# Changing an antibody Fv against a TipAS domain

The target is the TipAS antibiotic-recognition domain-containing protein of Pediococcus acidilactici: MEVANQHYLALSEAQLQKADALEKELGTLLREALTQNSDATTAAIFTAHQEWLKIMVGKQYSPAYHQNLAQMYQADERFQRHYDELAGQRGAGQLLSEVILTKLR

The starting binder is an antibody Fv: VH: EVQLQESGPGLVKPSETLSLTCTVSGFSFRYLAVSWVRQPPGKGLEWLGVMLLFNLEVYNSVFKSRLTISKDNSKNQVSLKLSSVTAADTAVYYCARFNRDQRSFAYWGQGTLVTVSS VL: DIVLTQSPDSLAVSLGERATINCRASESVNDGDISLLHWFQQKPGQPPKLLIYRASYRASGIPDRFSGSGSRTDFTLTISSLQAEDVAVYYCHQNDSLPMTFGGGTKVEIK

A model of the two together, with the target as the first chain:
């Protein structure tokens, strides 16, 4: 927790601009997937979230870390609301967690 | 230009909840780090807590049991709630925004005085 | 928690003379070679104003009579030639560790 807070505060504006762009892309992809999903959309969702997470946690990233985070998303309404708001549609947070857990099985 | 504006009631009764909002202009609000800092009359600066991400609130341990900081990305607002207030909570309350290049809280609101009185 | 101890609590300096304020941290406030120790000026009725960030860099618009030095645990703010508008309370602040902390402040007055 303390190391993650220090890493987050050390992120540059350029890194955060990239993170912001990835989350906007993720919102668009999640909205598309909620209407009509595909293998290409599913792969893009995973890649965008993975790259975002690598920025946010740096060297702490691992497939196991990512998997644990996706399970936590299912249990915490704040994460669900975040991704639902990002996509502009309910169910986006649940879909994101399902995509991650399926990909990392 | 970065601007911060604190808002909320200036008078709060003892035992009630103090509630303030900081409206922050600027880019990438989701990733802004915003601190709340207060200053009792005639005294020094007290850091209350910081909102880093929607799920990363860090509080000063002295206030942790009474303090909630929250963020509403759609309104560009960071909120402060301090429960069970007493006269000791009378202070000017500031919000401050982190500058990533300087790695410091470079931008401050003008502050708002909250008086806890019957 | 990192405790920041400022000294002196107050000082009176003649116009045009040097003012020196010290800040000692109970633990290092460095992230590698970067000292996350900052100096703020506060005048009555105003919010704190950033003077020096990362120990030694002047913030935009700050006159060059203000300088900072030090690293890790021992830091100094210097006003090389005190002006009337420099009458204020000065705070050091660290954000290397959470909780972030402030020094107790140093009141600077004209002698």
């Amino acid at each position: 927790m303390e190391v993650a807070n220090q890493h987050y505060l050390a992120l540059s504006e350029a890194q955060l601009q990239k993170a912001d762009a990835l989350e906007k892309e993720l919102g668009t992809l999640l909205r598309e997937a909620l209407t009509q999903n595909s293998d290409a959309t599913t792969a893009a969702i995973f890649t965008a979230h993975q790259e975002w997470l690598k920025i946010m946690v740096g060297k702490q990233y691992s497939p196991a870390y990512h998997q644990n985070l996706a399970q936590m998303y299912q249990a915490d309404e704040r994460f669900q609301r975040h991704y639902d708001e990002l996509a502009g549609q309910r169910g986006a947070g649940q879909l994101l967690s399902e995509v991650i857990l399926t990909k990392l099985r | 230009e970065v601007q911060l504006q604190e808002s909320g009631p200036g008078l709060v009764k003892p035992s009630e909840t103090l509630s303030l909002t900081c409206t922050v202009s600027g880019f990438s609000f989701r990733y802004l780090a915003v601190s709340w800092v207060r200053q009792p009359p005639g005294k020094g600066l007290e850091w209350l807590g910081v909102m880093l991400l929607f799920n990363l609130e860090v509080y000063n341990s002295v206030f942790k049991s009474r303090l909630t900081i929250s963020k509403d990305n759609s309104k560009n607002q960071v909120s402060l709630k301090l429960s069970s207030v007493t006269a000791a909570d009378t202070a000017v309350y500031y919000c401050a925004r982190f500058n990533r290049d300087q790695r410091s809280f470079a931008y401050w609101g003008q502050g708002t005085l909250v008086t806890v009185s019957s | 928690d990192i405790v920041l101890t400022q000294s002196p609590d107050s000082l009176a300096v003649s116009l045009g003379e040097r003012a020196t304020i010290n800040c000692r941290a109970s633990e290092s406030v460095n992230d590698g070679d970067i000292s996350l120790l900052h100096w703020f000026q506060q005048k009555p009725g105003q919010p704190p104003k950033l003077l020096i960030y990362r120990a030694s860099y002047r913030a935009s618009g700050i006159p060059d009579r203000f300088s900072g030095s030090g690293s890790r645990t021992d830091f100094t703010l210097t006003i090389s030639s005190l002006q009337a508008e420099d009458v204020a309370v000065y705070y050091c602040h660290q954000n290397d560790s959470l909780p972030m902390t402030f020094g107790g402040g140093t009141k600077v007055e004209i002698k």

Binder residues carry a VH or VL label, and all others belong to the target. Numbering is sequential along each chain.

The site is largely helical. At the start, VH Leu52, VH Phe98 and VH Arg100 gather around target Tyr8 and Leu9. VH Tyr31 rests against Leu16, Ala19, Asp20 and Met56, while VH Arg30 forms salt bridges with Asp20 and Glu23. Every structure here is computed, and every effect comes from comparing modelled interfaces rather than from measurement.

## Step 1: VH p.Ala33Arg, p.Leu53Phe, p.Arg100His; VL p.Asp96Lys

How do these changes affect binding strength?

Prediction: It decreases, and the starting design remains the current lead. There, VH Arg100 hydrogen-bonds to the backbone of Tyr8 and Leu9, VL Asp96 makes a backbone hydrogen bond to Gln6, and the other two residues only graze the target. The variant cannot be placed reliably, and no single change can be blamed.

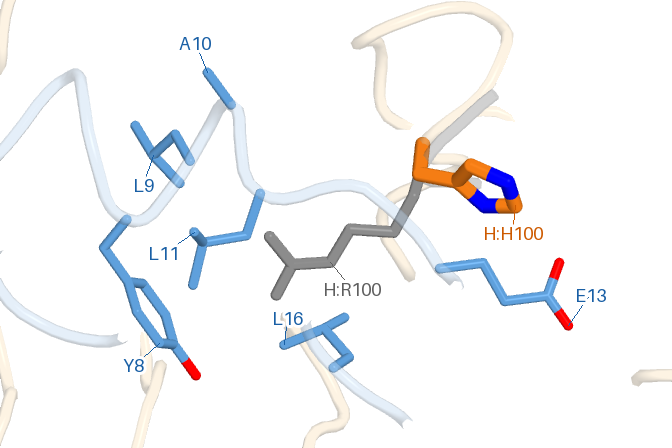
VH p.Arg100His near target Tyr8, Leu9 and Leu16, with the old side chain gray, the new one orange and target residues blue. Throughout, dashed lines are the polar contacts of just the one model drawn; the discussion ignores those that don't recur across predictions.

## Step 2: VH p.Arg100Lys

Is there any binding benefit from lysine here?

Prediction: None. It is a large liability and is dropped. Lysine keeps the positive charge, yet no dependable pose emerges. Charge alone therefore seems insufficient, and the geometry of arginine's hydrogen bonds to the target backbone may matter more.

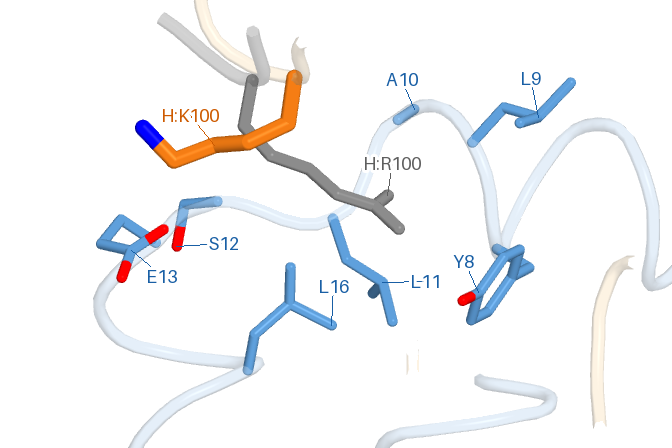
VH p.Arg100Lys beside target Tyr8, Leu9 and Leu16.

## Step 3: VH p.Leu52Glu, p.Arg100Trp, p.Arg103Phe; VL p.Asp96Ser

Is this set an upgrade over the current lead?

Prediction: No, it is a sideways move and is not kept. The pose shifts. VH Trp100 lies along Tyr8, Leu11 to Glu13, and Leu16, with a backbone hydrogen bond to Glu13. VH position 103 trades Ala10 for Tyr8 and Leu9, VH position 52 leaves Asn5, Tyr8 and Leu9 for Met1, and VL position 96 loses its bond to Gln6. Gains and losses plausibly cancel.

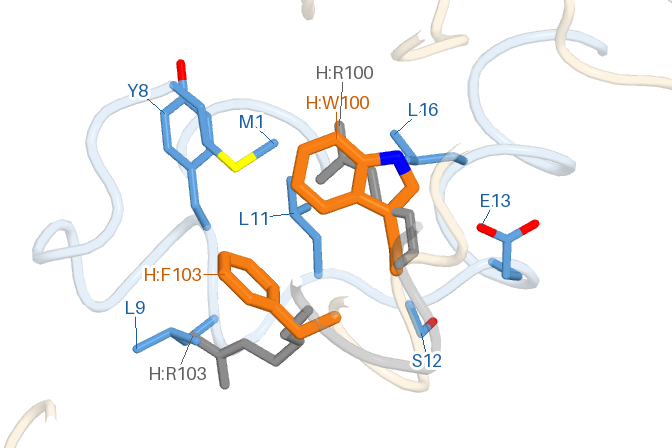
VH p.Arg100Trp and p.Arg103Phe with target Tyr8, Leu9, Glu13 and Leu16.

## Step 4: VH p.Arg100Asn

Does asparagine improve recognition of the target?

Prediction: Yes, recognition improves, and this becomes the current lead. VH Asn100 preserves arginine's hydrogen bonds to the Tyr8 and Leu9 backbone and its contact with Leu16. It also bonds to the Leu11 backbone, nestles against Ser12 and Glu13, and makes a backbone hydrogen bond to Glu13. A compact amide, able to donate and accept hydrogen bonds, probably suits this short target loop.

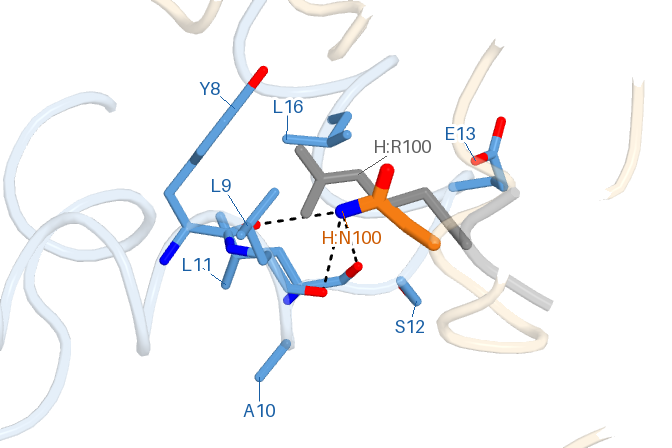
VH p.Arg100Asn beside target Tyr8 through Glu13.

## Step 5: VH p.Leu32Met, p.Leu56Ile, p.Phe98Gly, p.Asn100Ile

What do these changes do to binding strength?

Prediction: It falls sharply, so the current lead stands. No trustworthy pose is found. Glycine removes the ring that lay against Leu9, and isoleucine cannot supply the side-chain hydrogen bonds of VH Asn100. These are likelier causes than replacing the two leucines, which only brush Tyr8 and Asn5, but none is isolated.

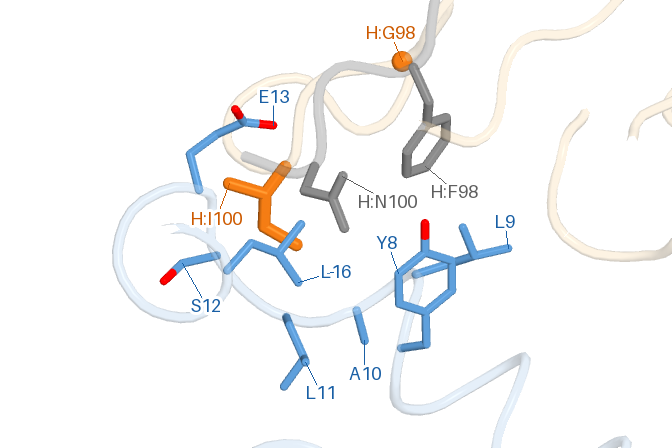
VH p.Asn100Ile and p.Phe98Gly, laid onto the earlier design's pose, near target Leu9 and Leu11.

## Step 6: VH p.Leu32Ile, p.Ala33Val, p.Leu52Pro, p.Asp101Tyr

Does binding benefit from this combination?

Prediction: No, it is a major liability and is discarded. In the current lead, VH Leu52 presses on Tyr8 and Leu9, VH Asp101 hydrogen-bonds to the Glu13 backbone, and VH positions 32 and 33 make only glancing contact. Proline may distort its loop and tyrosine may crowd Glu13, but the pose is too uncertain to tell.

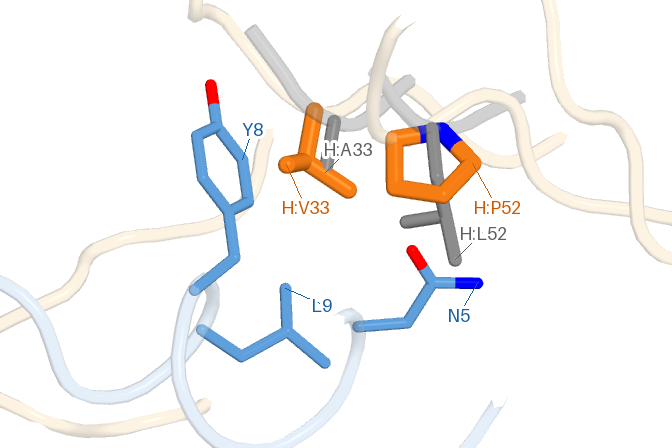
VH p.Leu52Pro and p.Ala33Val with target Asn5, Tyr8 and Leu9.

## Step 7: VH p.Ser28Phe

Is phenylalanine an upgrade for binding?

Prediction: No, it comes out about level, and serine stays. Serine hydrogen-bonds to Asp20, whereas the ring spreads across Glu13, Leu16, Gln17 and Asp20. Broader contact with this mostly polar surface may merely repay the lost bond.

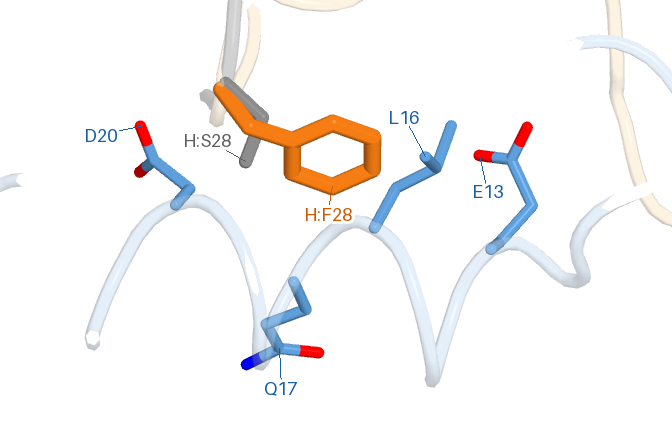
VH p.Ser28Phe with target Glu13, Leu16, Gln17 and Asp20.

## Step 8: VL p.Leu98Phe

Does this change confer better recognition?

Prediction: No, recognition is essentially unaffected, and the change is set aside. VL Leu98 has no consistent contact in the current lead, while phenylalanine reaches Asn5, Gln6 and Leu9. The contacts do not explain why this extra packing brings no gain.

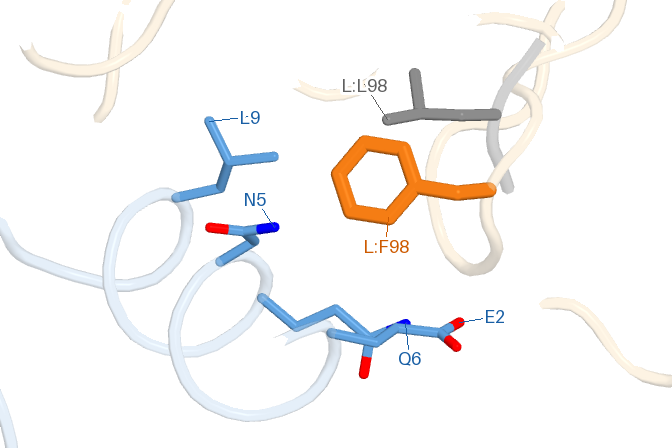
VL p.Leu98Phe near target Asn5, Gln6 and Leu9.

## Step 9: VH p.Leu32Glu, p.Leu56Ile, p.Phe98Lys, p.Asn100Ser

What is the impact of this set on binding strength?

Prediction: It drops steeply, leaving the current lead in place. The variant has no reliable pose. Charged residues replace hydrophobic ones beside Tyr8 and Leu9, and serine may be too short to reproduce the bonds of VH Asn100. Either could contribute.

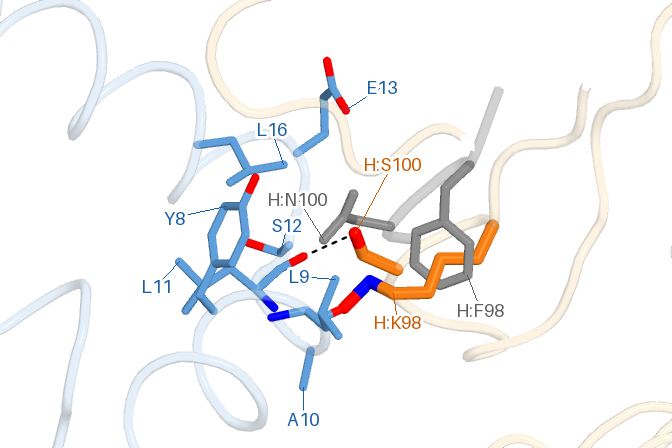
VH p.Asn100Ser and p.Phe98Lys near target Tyr8, Leu9 and Leu11.

## Step 10: VH p.Ser28Pro

Is there any binding benefit from proline here?

Prediction: No benefit and no harm, so serine stays. Proline exchanges the hydrogen bond to Asp20 for packing against Gln17 and Asp20. VH Phe27 gains contact with Leu16, but VH Asn100 stops packing against Glu13, and VH Asp101 sits close to that residue's like charge. These effects may offset one another.

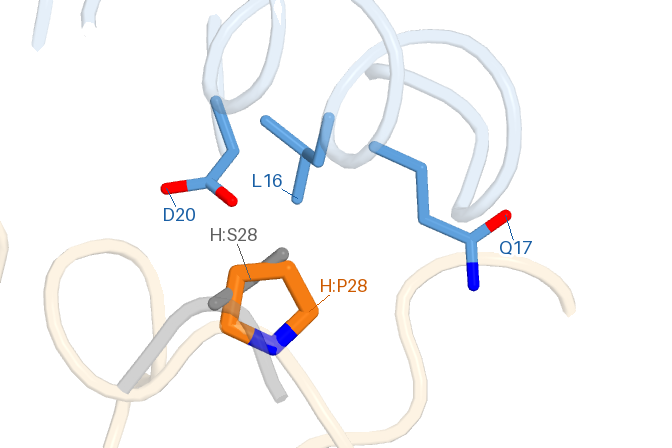
VH p.Ser28Pro with target Leu16, Gln17 and Asp20.

## Step 11: VH p.Phe98Val

Is valine an upgrade over the current lead?

Prediction: No, it is a downgrade, and phenylalanine is retained. The ring rests on Leu9, whereas valine only skims Glu13. VH Leu52 also loses Tyr8, and VH Arg103 loses Ala10. Despite new backbone hydrogen bonds elsewhere, the smaller side chain seems to leave this hydrophobic patch poorly covered.

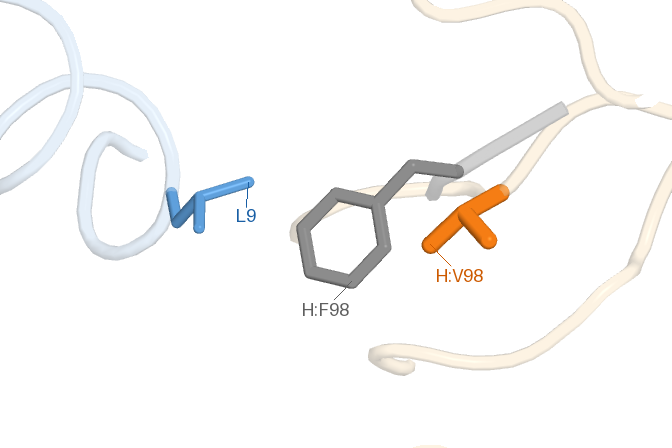
VH p.Phe98Val beside target Leu9.

## Step 12: VH p.Ala33Ile, p.Leu52Phe, p.Leu56Asn; VL p.Asp33Gly

Do these changes improve recognition?

Prediction: Yes, recognition improves, and all four enter the current lead. VH Asn56 hydrogen-bonds to Glu2 and Asn5, where leucine only grazed Asn5. VH position 52 now meets Asn5 and Leu9 instead of Tyr8 and Leu9, and nearby VH Phe54 moves from Phe79 and His82 to Tyr8 and Met56. VH Ile33 makes little contact, and VL Gly33 none that persists. This step alone cannot divide the credit.

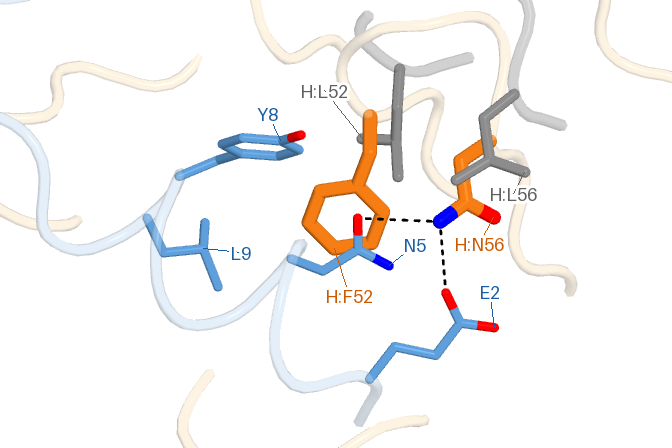
VH p.Leu52Phe and p.Leu56Asn with target Glu2, Asn5, Tyr8 and Leu9.

## Step 13: VH p.Asn56Leu

How does returning to leucine affect binding strength?

Prediction: It decreases greatly, so asparagine stays. The hydrogen bonds to Glu2 and Asn5 vanish, and VH Phe54 loses Met56. This single reversal shows that VH Asn56 matters in the current lead, probably because its amide suits these polar neighbours.

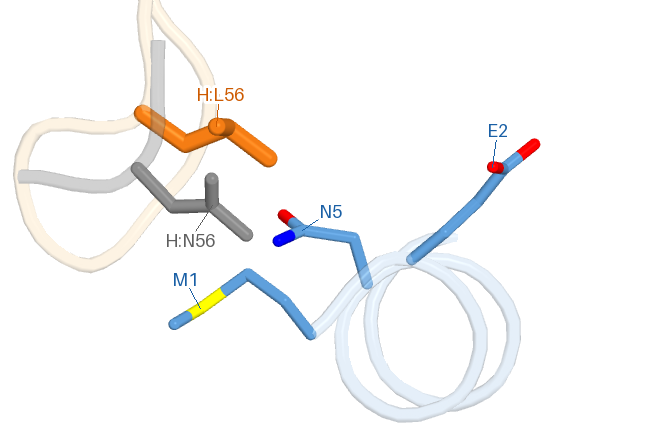
VH p.Asn56Leu near target Met1, Glu2 and Asn5.

## Step 14: VH p.Ser28Pro

Is there any binding benefit from proline in this background?

Prediction: Yes, there is a benefit, and proline joins the current lead. As in step 10, packing against Gln17 and Asp20 replaces serine's hydrogen bond. This time no disturbance around Glu13 accompanies it, which may explain the different outcome.

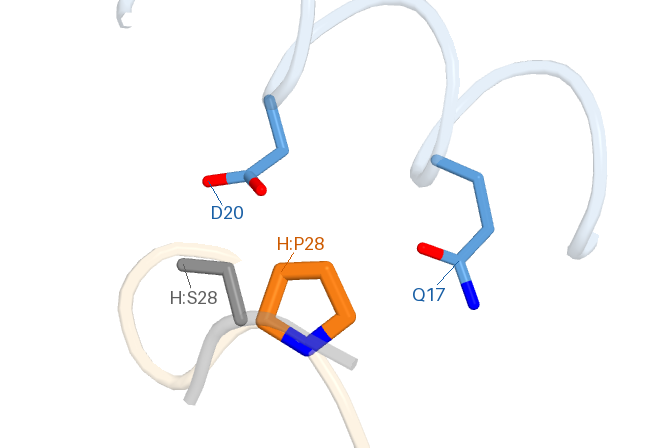
VH p.Ser28Pro beside target Gln17 and Asp20.

## Step 15: VL p.Ser35Asn

Is asparagine here an upgrade for binding?

Prediction: No, it is a sideways move and is not adopted. Neither residue holds a steady contact with the target, which likely explains the indifference.

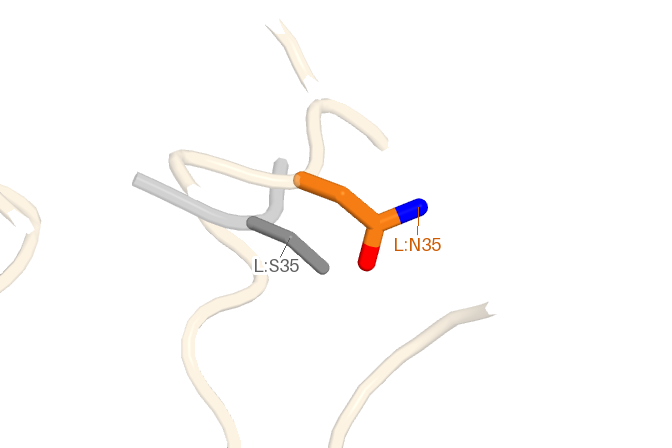
VL p.Ser35Asn, with no target residue close enough to be drawn.

## The resulting design and what the target wants

The overall best, from step 14, carries VH p.Ser28Pro, p.Ala33Ile, p.Leu52Phe, p.Leu56Asn and p.Arg100Asn, plus VL p.Asp33Gly. It is predicted to bind far better than the start, with a confidently modelled interface.

Its sequence is: VH: EVQLQESGPGLVKPSETLSLTCTVSGFPFRYLIVSWVRQPPGKGLEWLGVMFLFNNEVYNSVFKSRLTISKDNSKNQVSLKLSSVTAADTAVYYCARFNNDQRSFAYWGQGTLVTVSS VL: DIVLTQSPDSLAVSLGERATINCRASESVNDGGISLLHWFQQKPGQPPKLLIYRASYRASGIPDRFSGSGSRTDFTLTISSLQAEDVAVYYCHQNDSLPMTFGGGTKVEIK

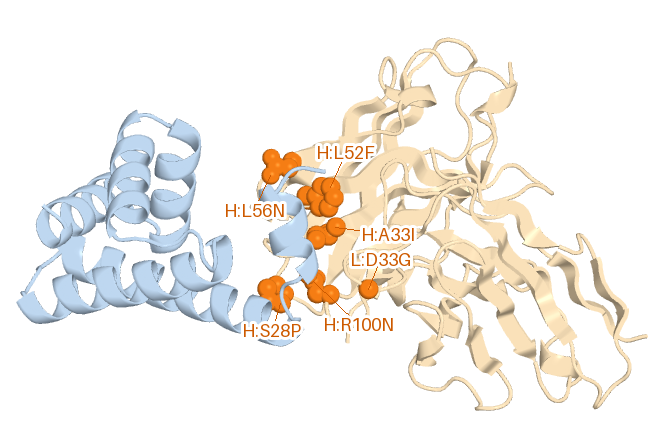
The whole final complex, with the target pale blue, the binder pale orange and side chains that differ from the start as orange spheres.

The predictions favor an interface carried mainly by VH, with aromatic side chains on the hydrophobic patches. VH Phe52 and VH Phe98 cover Leu9, VH Phe54 meets Tyr8, Trp52 and Met56, and VH Tyr31 lies against Leu16 while hydrogen-bonding to Glu23 and Trp52. VH Arg30 and VH Arg97 pair with Glu23 and Glu13, respectively. Of these positions, only VH 98 is tested alone.

Single changes support a compact amide at VH 100, facing the target backbone, and another at VH 56, although the latter's bonds to Glu2 and Asn5 are not evident in the final model. Proline at VH 28 is favored only after the step 12 changes.

The predictions argue against lysine at VH 100, leucine at VH 56 in the later background, and shrinking VH Phe98 to valine. Extra aromatic bulk at VH 28 or VL 98 adds contact but no expected binding strength.